# Reshaping a nanobody against a Maricaulis endonuclease domain protein

The target, an endonuclease domain-containing protein from Maricaulis sp.: MSNSSVRLSDPSSARDSRPRRYQDARIALWKRICARQLGGYDFRPDAVIAGHTVDFACETAHLAIDIHSGDTAEAAVFDEARIADIEASGYLVLHIWQNDILHEPDKLMPMIARALTWRGSDPDADGRAPG

The starting nanobody: QVQLVESGGGSVQAGGSLRLSCAASGTTSSLKAMGWFRQAPGKEREGVAALRVSGGPTYYADSVKGRFTVSLDNAKNTVYLQMNSLKPEDTALYYCAAQTSRLKFFGFESDIDYWGQGTQVTVSA

A model of the two together, with the target as the first chain:
């Protein structure tokens, strides 16, 4: 099993009802961030923060990633209460369009790396880090 | 319609401090994030520090961590940038910036909805 073949999402799970492009984007992003390959940061798929499941999270940086499958920003912004809950836990939520993952992944990696380092000057409660 | 007005720029010697202010007016209830960008001569504009209007952690570029502090006075709709231990490389035009959407990452210029006109900070060796 390659890092990309780690089961990000089991077909039998509720998250597997999402469109194929969304699932392809999840797999494509995971191939680039798994196994600490992005700056040594450890990501978990399908992490639960404040009762909400996010696509990926790095607990040590308090960075959550949500992949959006809608065609417009308006479709993605409707869940402000969920975002507020996650942010209240000290997480930054990075919102990424599935098409940016599928078509311009090389531009995304520096953007994600920058978001990870924006957390470095805020000594939050990192007792939630896995190690 | 939001207007952002910066103040507090000026000249200081290396090692000194300055505090920038940015007063927001208009439909400020629509704002989700505020912060600061800067543009040094011959360089592209870069994100410096940011916060969510609703609260939570503050964010900083690596080059300013531990030296700069961003804060917000919600009652005055004013965001501040406290700049300590200033270096000549901090010399730049500093812009207040604001966003209305949580879908965007403050660190990217293209994601900013409102800009101030900028205030100059000059740090002498």
């Amino acid at each position: 099993m390659s890092n990309s073949s780690v089961r990000l999402s089991d077909p039998s799970s509720a998250r597997d009802s999402r469109p194929r492009r969304y699932q392809d984007a999840r797999i494509a992003l995971w191939k680039r961030i798994c196994a600490r390959q992005l700056g040594g940061y450890d990501f978990r798929p399908d992490a639960v923060i404040a009762g909400h499941t996010v696509d990926f999270a790095c607990e040590t940086a308090h960075l959550a990633i949500d992949i959006h499958s809608g065609d417009t920003a308006e479709a993605a912004v409707f869940d402000e209460a969920r975002i507020a809950d996650i942010e209240a836990s000290g997480y930054l939520v990075l919102h990424i369009w599935q098409n940016d993952i599928l078509h311009e992944p090389d531009k995304l990696m520096p953007m994600i790396a920058r978001a990870l380092t924006w957390r470095g000057s805020d000594p939050d409660a990192d007792g939630r880090a896995p190690g | 319609q939001v207007q952002l007005v910066e103040s507090g720029g000026g000249s200081v010697q290396a090692g000194g401090s300055l505090r920038l202010s940015c007063a927001a007016s208009g439909t400020t209830s629509s704002l989700k994030a505020m912060g600061w960008f800067r543009q040094a001569p011959g360089k592209e504009r870069e994100g410096v520090a940011a916060l969510r209007v609703s609260g939570g952690p503050t964010y900083y570029a690596d080059s300013v961590k531990g030296r700069f502090t961003v804060s917000l006075d919600n009652a005055k709709n004013t965001v501040y940038l406290q700049m300590n231990s200033l270096k000549p490389e901090d010399t730049a035009l500093y812009y207040c910036a604001a966003q209305t959407s949580r879908l965007k990452f403050f660190g990217f210029e293209s994601d900013i909805d409102y800009w101030g006109q900028g205030t100059q900070v000059t740090v002498s060796a």

The target site had an acidic helix (Glu80, Glu87), a strand (Leu92 to Trp97) and a largely hydrophobic patch (Met111, Ala115, Trp118). The nanobody met it mainly through two loops, CDR2 and CDR3.

All structures and binding effects here came from computation rather than experiment. Each design was compared with the template, the best design up to that point. Numbering is sequential along each chain, not an antibody scheme.

## Ser54 to Arg, Pro57 to Ala, Arg102 to Tyr

In CDR2, Ser54 had no stable partner and Pro57 rested on target Gly90. In CDR3, Arg102 formed salt bridges with target Glu80 and Glu87, touched Ile83 and hydrogen-bonded through its backbone to His95.

The design came out ahead in the prediction and became the template. In a shifted pose, Arg54 formed a salt bridge with target Glu80, Ala57 met Glu87, and Tyr102 lay against Glu80 and Ile83. Binder Thr58 and Tyr60 gained hydrogen bonds to target Ser121 and Arg119. No single substitution could take the credit.

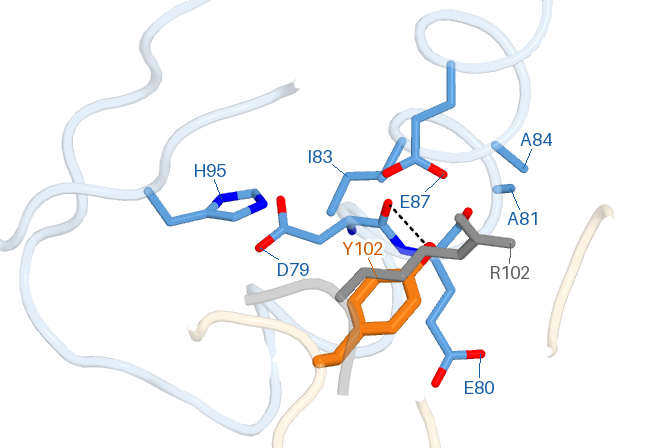
Arg102 to Tyr, with the old side chain gray, the new one orange and target residues, including Glu80 and Ile83, blue. Throughout, dashed lines are the polar contacts of just the one model drawn; some don't hold up in repeat predictions, and the text doesn't count them.

## Leu103 to Val

Leu103 in CDR3 leaned on target His95 and Trp97. With valine, the nanobody was predicted to bind worse, so leucine stayed. Val103 touched target Phe78 instead, probably because it was too short to reach the strand.

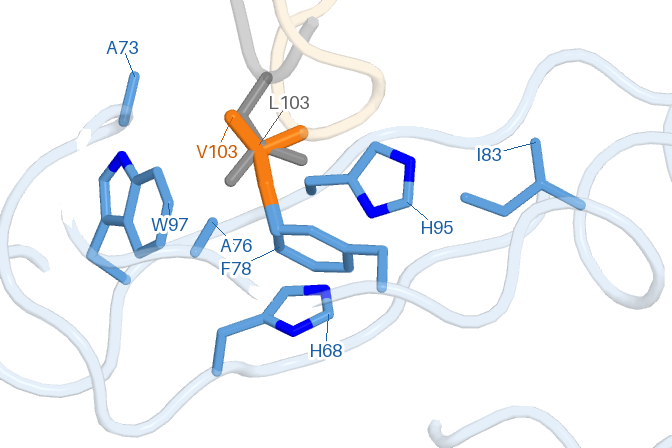
Leu103 to Val near target Phe78, His95 and Trp97.

## Arg54 to Ser

This reversion removed the CDR2 arginine lying against target Glu80 and Ala81. It was expected to hurt and was dropped. Ser54 found no lasting partner, suggesting that a long, positive side chain suited the acidic helix.

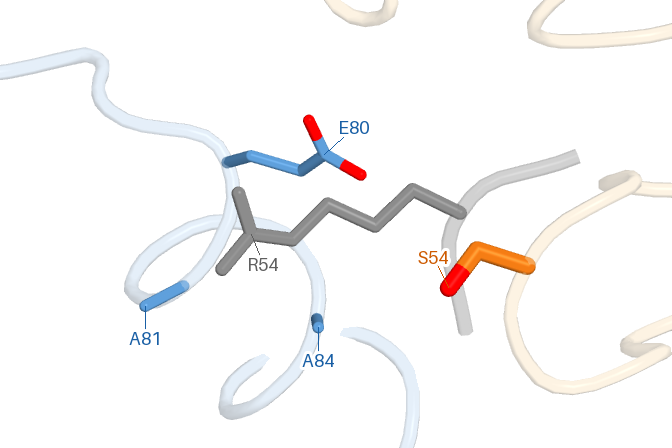
Arg54 to Ser beside target Glu80, Ala81 and Ala84.

## Gly55 to Ser, Leu103 to Arg, Phe108 to Asp

Gly55 in CDR2 had no regular contact. In CDR3, Leu103 touched target His95 and Trp97, and Phe108 touched target Met111 and Arg114.

The prediction put this design far behind, and the template stood. It could not be placed reliably on the target, so contacts offered no explanation. Swapping two hydrophobic interface residues for charged ones was a plausible cause.

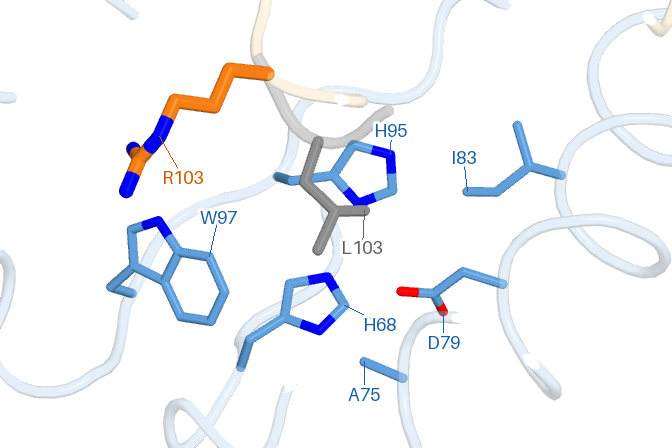
Leu103 to Arg, overlaid on the template's pose, near target His95 and Trp97.

## Gly107 to Lys

Gly107 in CDR3 only grazed target Arg114 and Trp118. Lysine came out behind in the prediction and was not kept. It reached Trp118, but the pose moved and binder Thr58 lost its hydrogen bonds to target Ser121. Fitting the extra bulk may have disturbed the wider interface.

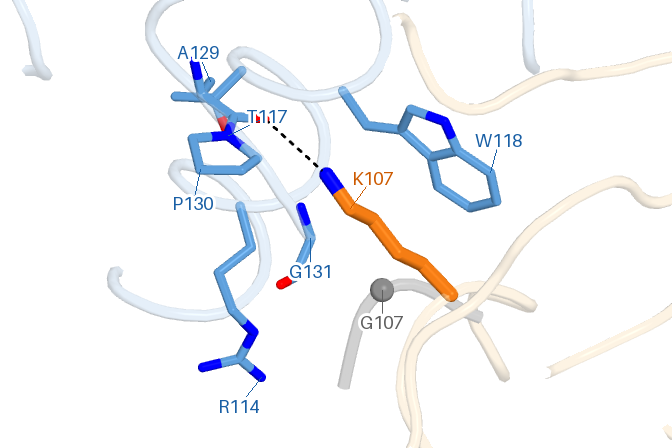
Gly107 to Lys near target Arg114 and Trp118.

## Gly55 to Ser

Here Gly55, without a steady partner in CDR2, changed alone. The design was predicted to bind far better and became the template.

Ser55 settled against target Ala84 and Glu87 and hydrogen-bonded to the latter, while binder Tyr102 gained contacts with target Phe78 and His95. A small hydroxyl side chain apparently fitted well beside the carboxylate. This also pointed to Arg103, Asp108 or both as the problem in the earlier triple substitution.

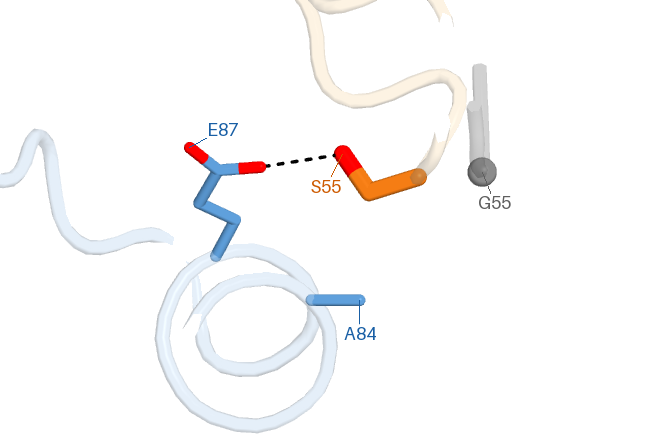
Gly55 to Ser beside target Ala84 and Glu87.

## Phe105 to Leu

Phe105 in CDR3 sat among target Leu94, Met111, Arg114, Ala115 and Trp118. The substitution was expected to hurt, and phenylalanine remained. Leucine held only Met111 and Ala115, so hydrophobicity alone seemed insufficient without the breadth of the ring.

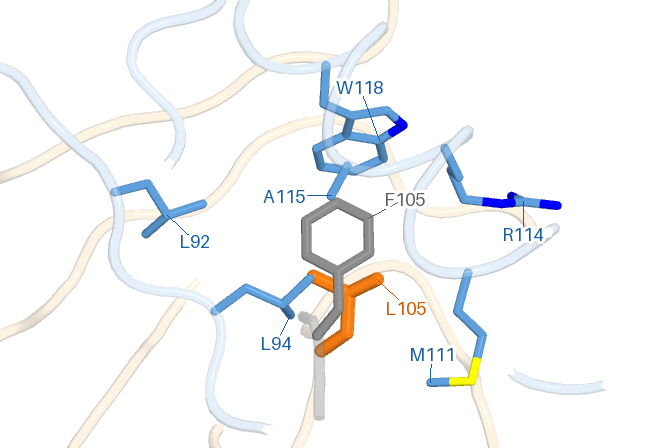
Phe105 to Leu among target Leu94, Met111, Ala115 and Trp118.

## Leu103 to Asn, Lys104 to Asn, Phe105 to Leu

Within CDR3, Leu103 now touched target Ala73, Phe78 and His95, Lys104 had no stable contact, and Phe105 filled the hydrophobic patch. This design was predicted to bind far worse and was discarded.

The nanobody shifted. Asn103 kept only target His95, and Leu105 merely brushed target Glu87 and Leu92. Asn104 met target Leu94 and hydrogen-bonded to the His95 backbone, which apparently could not offset the lost hydrophobic packing.

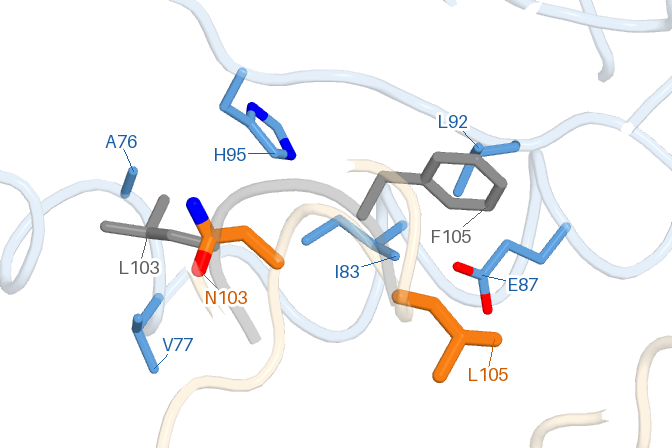
Leu103 to Asn and Phe105 to Leu, with the template overlaid on the new pose, near target Leu92 and His95.

## Thr58 to Gly, Tyr59 to Phe

In CDR2, Thr58 shared a backbone hydrogen bond with target Ser121. Tyr59 touched target Tyr91, Leu92, Trp118 and Gly120 and hydrogen-bonded to the Tyr91 backbone.

Together the substitutions were expected to help, and both entered the template. Gly58 kept the backbone bond, which needed no side chain. Phe59 gave up the Tyr91 hydrogen bond and the Trp118 contact but reached target Glu87. The segment may have seated more comfortably, though neither change was tested alone.

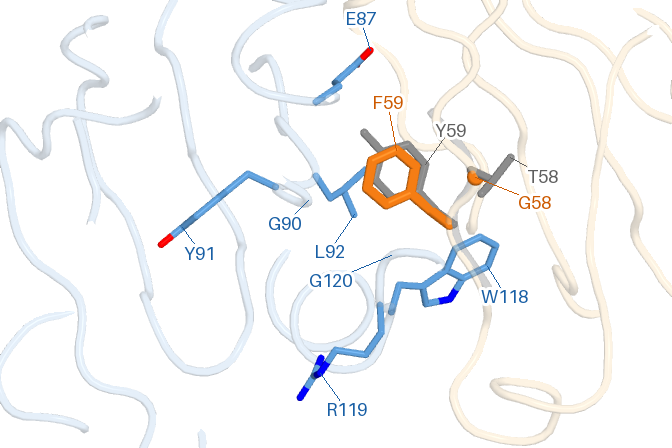
Thr58 to Gly and Tyr59 to Phe near target Glu87, Tyr91 and Leu92.

## Gly107 to Lys on the updated template

By now, the backbone of binder Gly107 hydrogen-bonded to target Arg114. Lysine came out far behind in the prediction, so glycine stayed. Lys107 made no lasting contact, and binder Phe105 also lost touch with Arg114. Both attempts suggested that the loop accommodated a long, charged side chain poorly here.

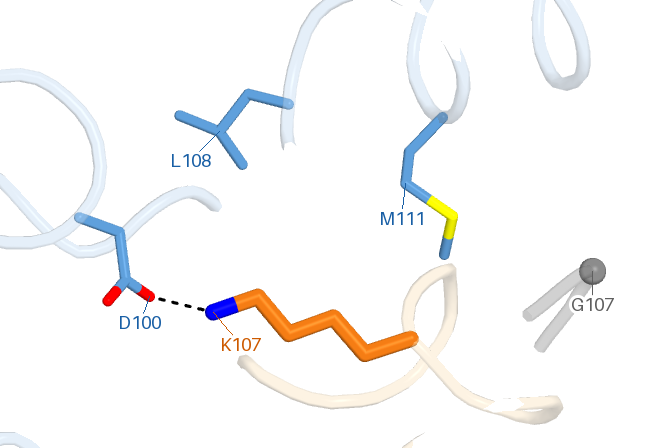
Gly107 to Lys, with the template overlaid on the new pose, alongside target Asp100, Leu108 and Met111.

## Phe106 to Leu

Phe106 in CDR3 made only glancing contact with target Trp118. Leucine was predicted to bind worse and was set aside. It had no steady partner, but so small a change in contacts did not readily explain the result.

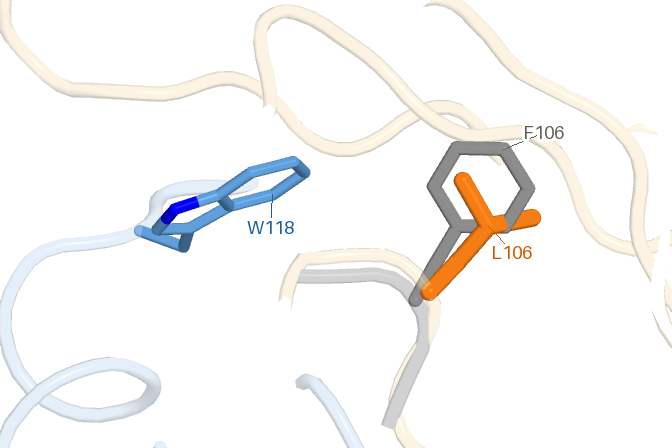
Phe106 to Leu beside target Trp118.

## Ser55 to Leu, Ala57 to Val, Tyr102 to Leu

Binder Ser55 and Ala57 both met target Glu87, the serine with a hydrogen bond. Binder Tyr102 touched target Phe78, Ile83 and His95 and hydrogen-bonded to Glu80.

The combination was expected to hurt greatly, leaving the template unchanged. Both hydrogen bonds vanished. Leu55 lay on target Ile83 and Ala84, Val57 scarcely reached the target, and Leu102 kept only Phe78 and Glu80. The acidic helix probably preferred hydroxyl groups to plain hydrocarbon.

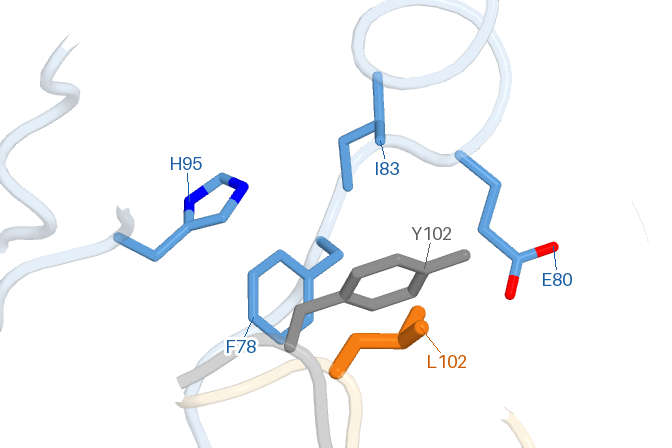
Tyr102 to Leu among target Phe78, Glu80, Ile83 and His95.

## Phe59 to Val, Tyr102 to Arg

Binder Phe59 covered target Glu87, Tyr91, Leu92 and Gly120, while Tyr102 spanned the target's acidic helix and His95. This design fell far behind in the prediction and was dropped.

Val59 touched just target Leu92 and Trp118. Arg102 formed a salt bridge with target Glu80 but lost His95. The charge pairing seemingly could not make up for removing both rings.

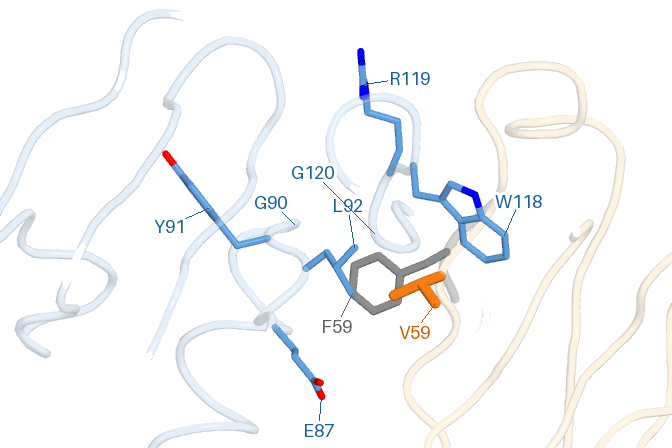
Phe59 to Val near target Tyr91, Leu92 and Trp118.

## Phe59 to Val, Tyr102 to Asp, Gly107 to Ser

Binder Phe59 lay around target Leu92, while Tyr102 and Gly107 hydrogen-bonded to target Glu80 and Arg114, respectively. The design was predicted to bind far worse and was not adopted. No dependable pose emerged, so lost ring packing and repulsion between Asp102 and target Glu80 remained guesses.

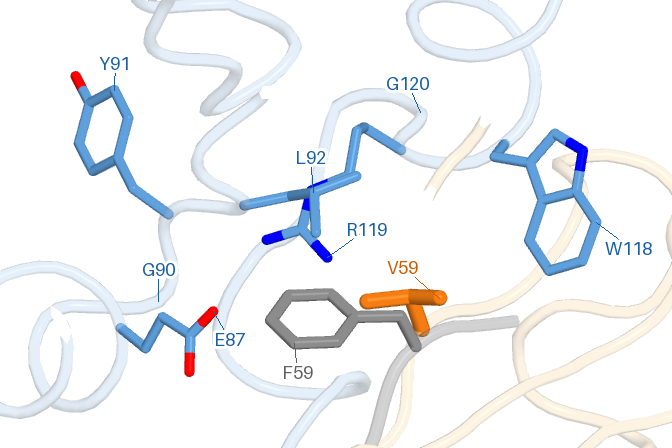
Phe59 to Val with target Glu87, Tyr91, Leu92 and Gly120.

## Lys104 to Gly

Lys104 in CDR3 had no consistent contact with the target. Glycine came out ahead in the prediction and joined the template. Its backbone hydrogen-bonded to that of target His95, although binder Gly107 lost its bond to target Arg114. Glycine's flexibility likely let the loop align with the target's strand.

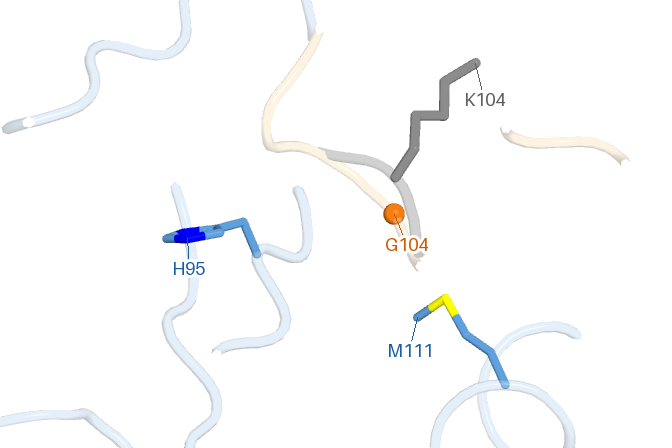
Lys104 to Gly near target His95 and Met111.

## Tyr102 to Ile, Leu103 to Gln

Both CDR3 residues touched target Phe78 and His95. Tyr102 also reached target Glu80 and Ile83, and Leu103 reached target Ala73. The pair was expected to hurt substantially and was rejected.

Ile102 lost Ile83 and the hydrogen bond to Glu80. Gln103 left its old partners and hydrogen-bonded to target Trp97 and Asp100. Such bonds compete with water and may have been worth less than the contacts they replaced.

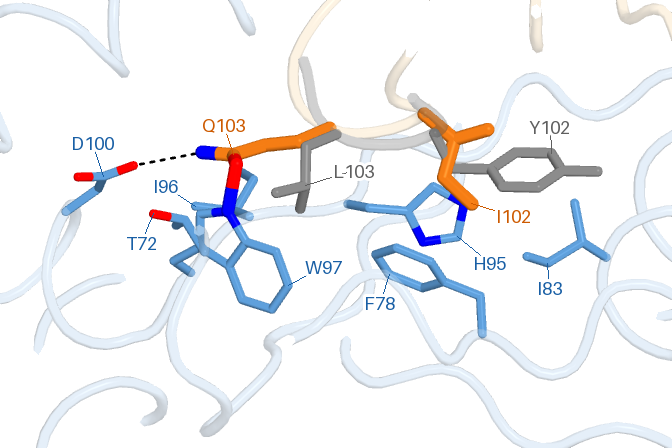
Tyr102 to Ile and Leu103 to Gln near target Phe78, His95, Trp97 and Asp100.

## The resulting nanobody

The best design overall: QVQLVESGGGSVQAGGSLRLSCAASGTTSSLKAMGWFRQAPGKEREGVAALRVRSGAGFYADSVKGRFTVSLDNAKNTVYLQMNSLKPEDTALYYCAAQTSYLGFFGFESDIDYWGQGTQVTVSA

It carried Ser54 to Arg, Gly55 to Ser, Pro57 to Ala, Thr58 to Gly, Tyr59 to Phe, Arg102 to Tyr and Lys104 to Gly. It was predicted to bind far better than the start, with a confidently modelled interface.

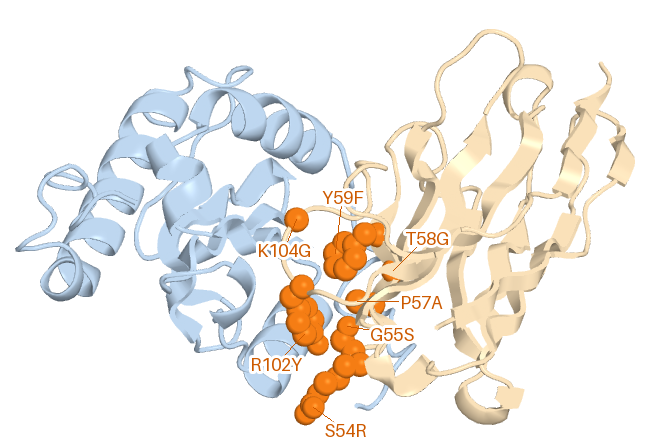
The final complex, with the target pale blue, the binder pale orange and side chains that differ from the start as orange spheres.

## What this target wanted

Along the acidic helix, the predictions favored positive charges and hydroxyl groups: binder Arg54 and Tyr102 at target Glu80, and binder Ser55, beside the unchanged Arg52, at target Glu87. Arg54 and Ser55 were supported by single substitutions, Tyr102 only by combinations.

Elsewhere they favored hydrophobic bulk, with binder Leu103 against target Phe78 and His95, Phe59 over target Leu92, and Phe105 and probably Phe108 around target Met111. Phenylalanine was also preferred at binder position 106, for unclear reasons. Glycine served at binder positions 58 and 104, where the backbone did the bonding.

The predictions argued against shrinking the binder's aromatic side chains, placing lysine at position 107, or trading CDR3's hydrophobic contacts for polar or charged groups.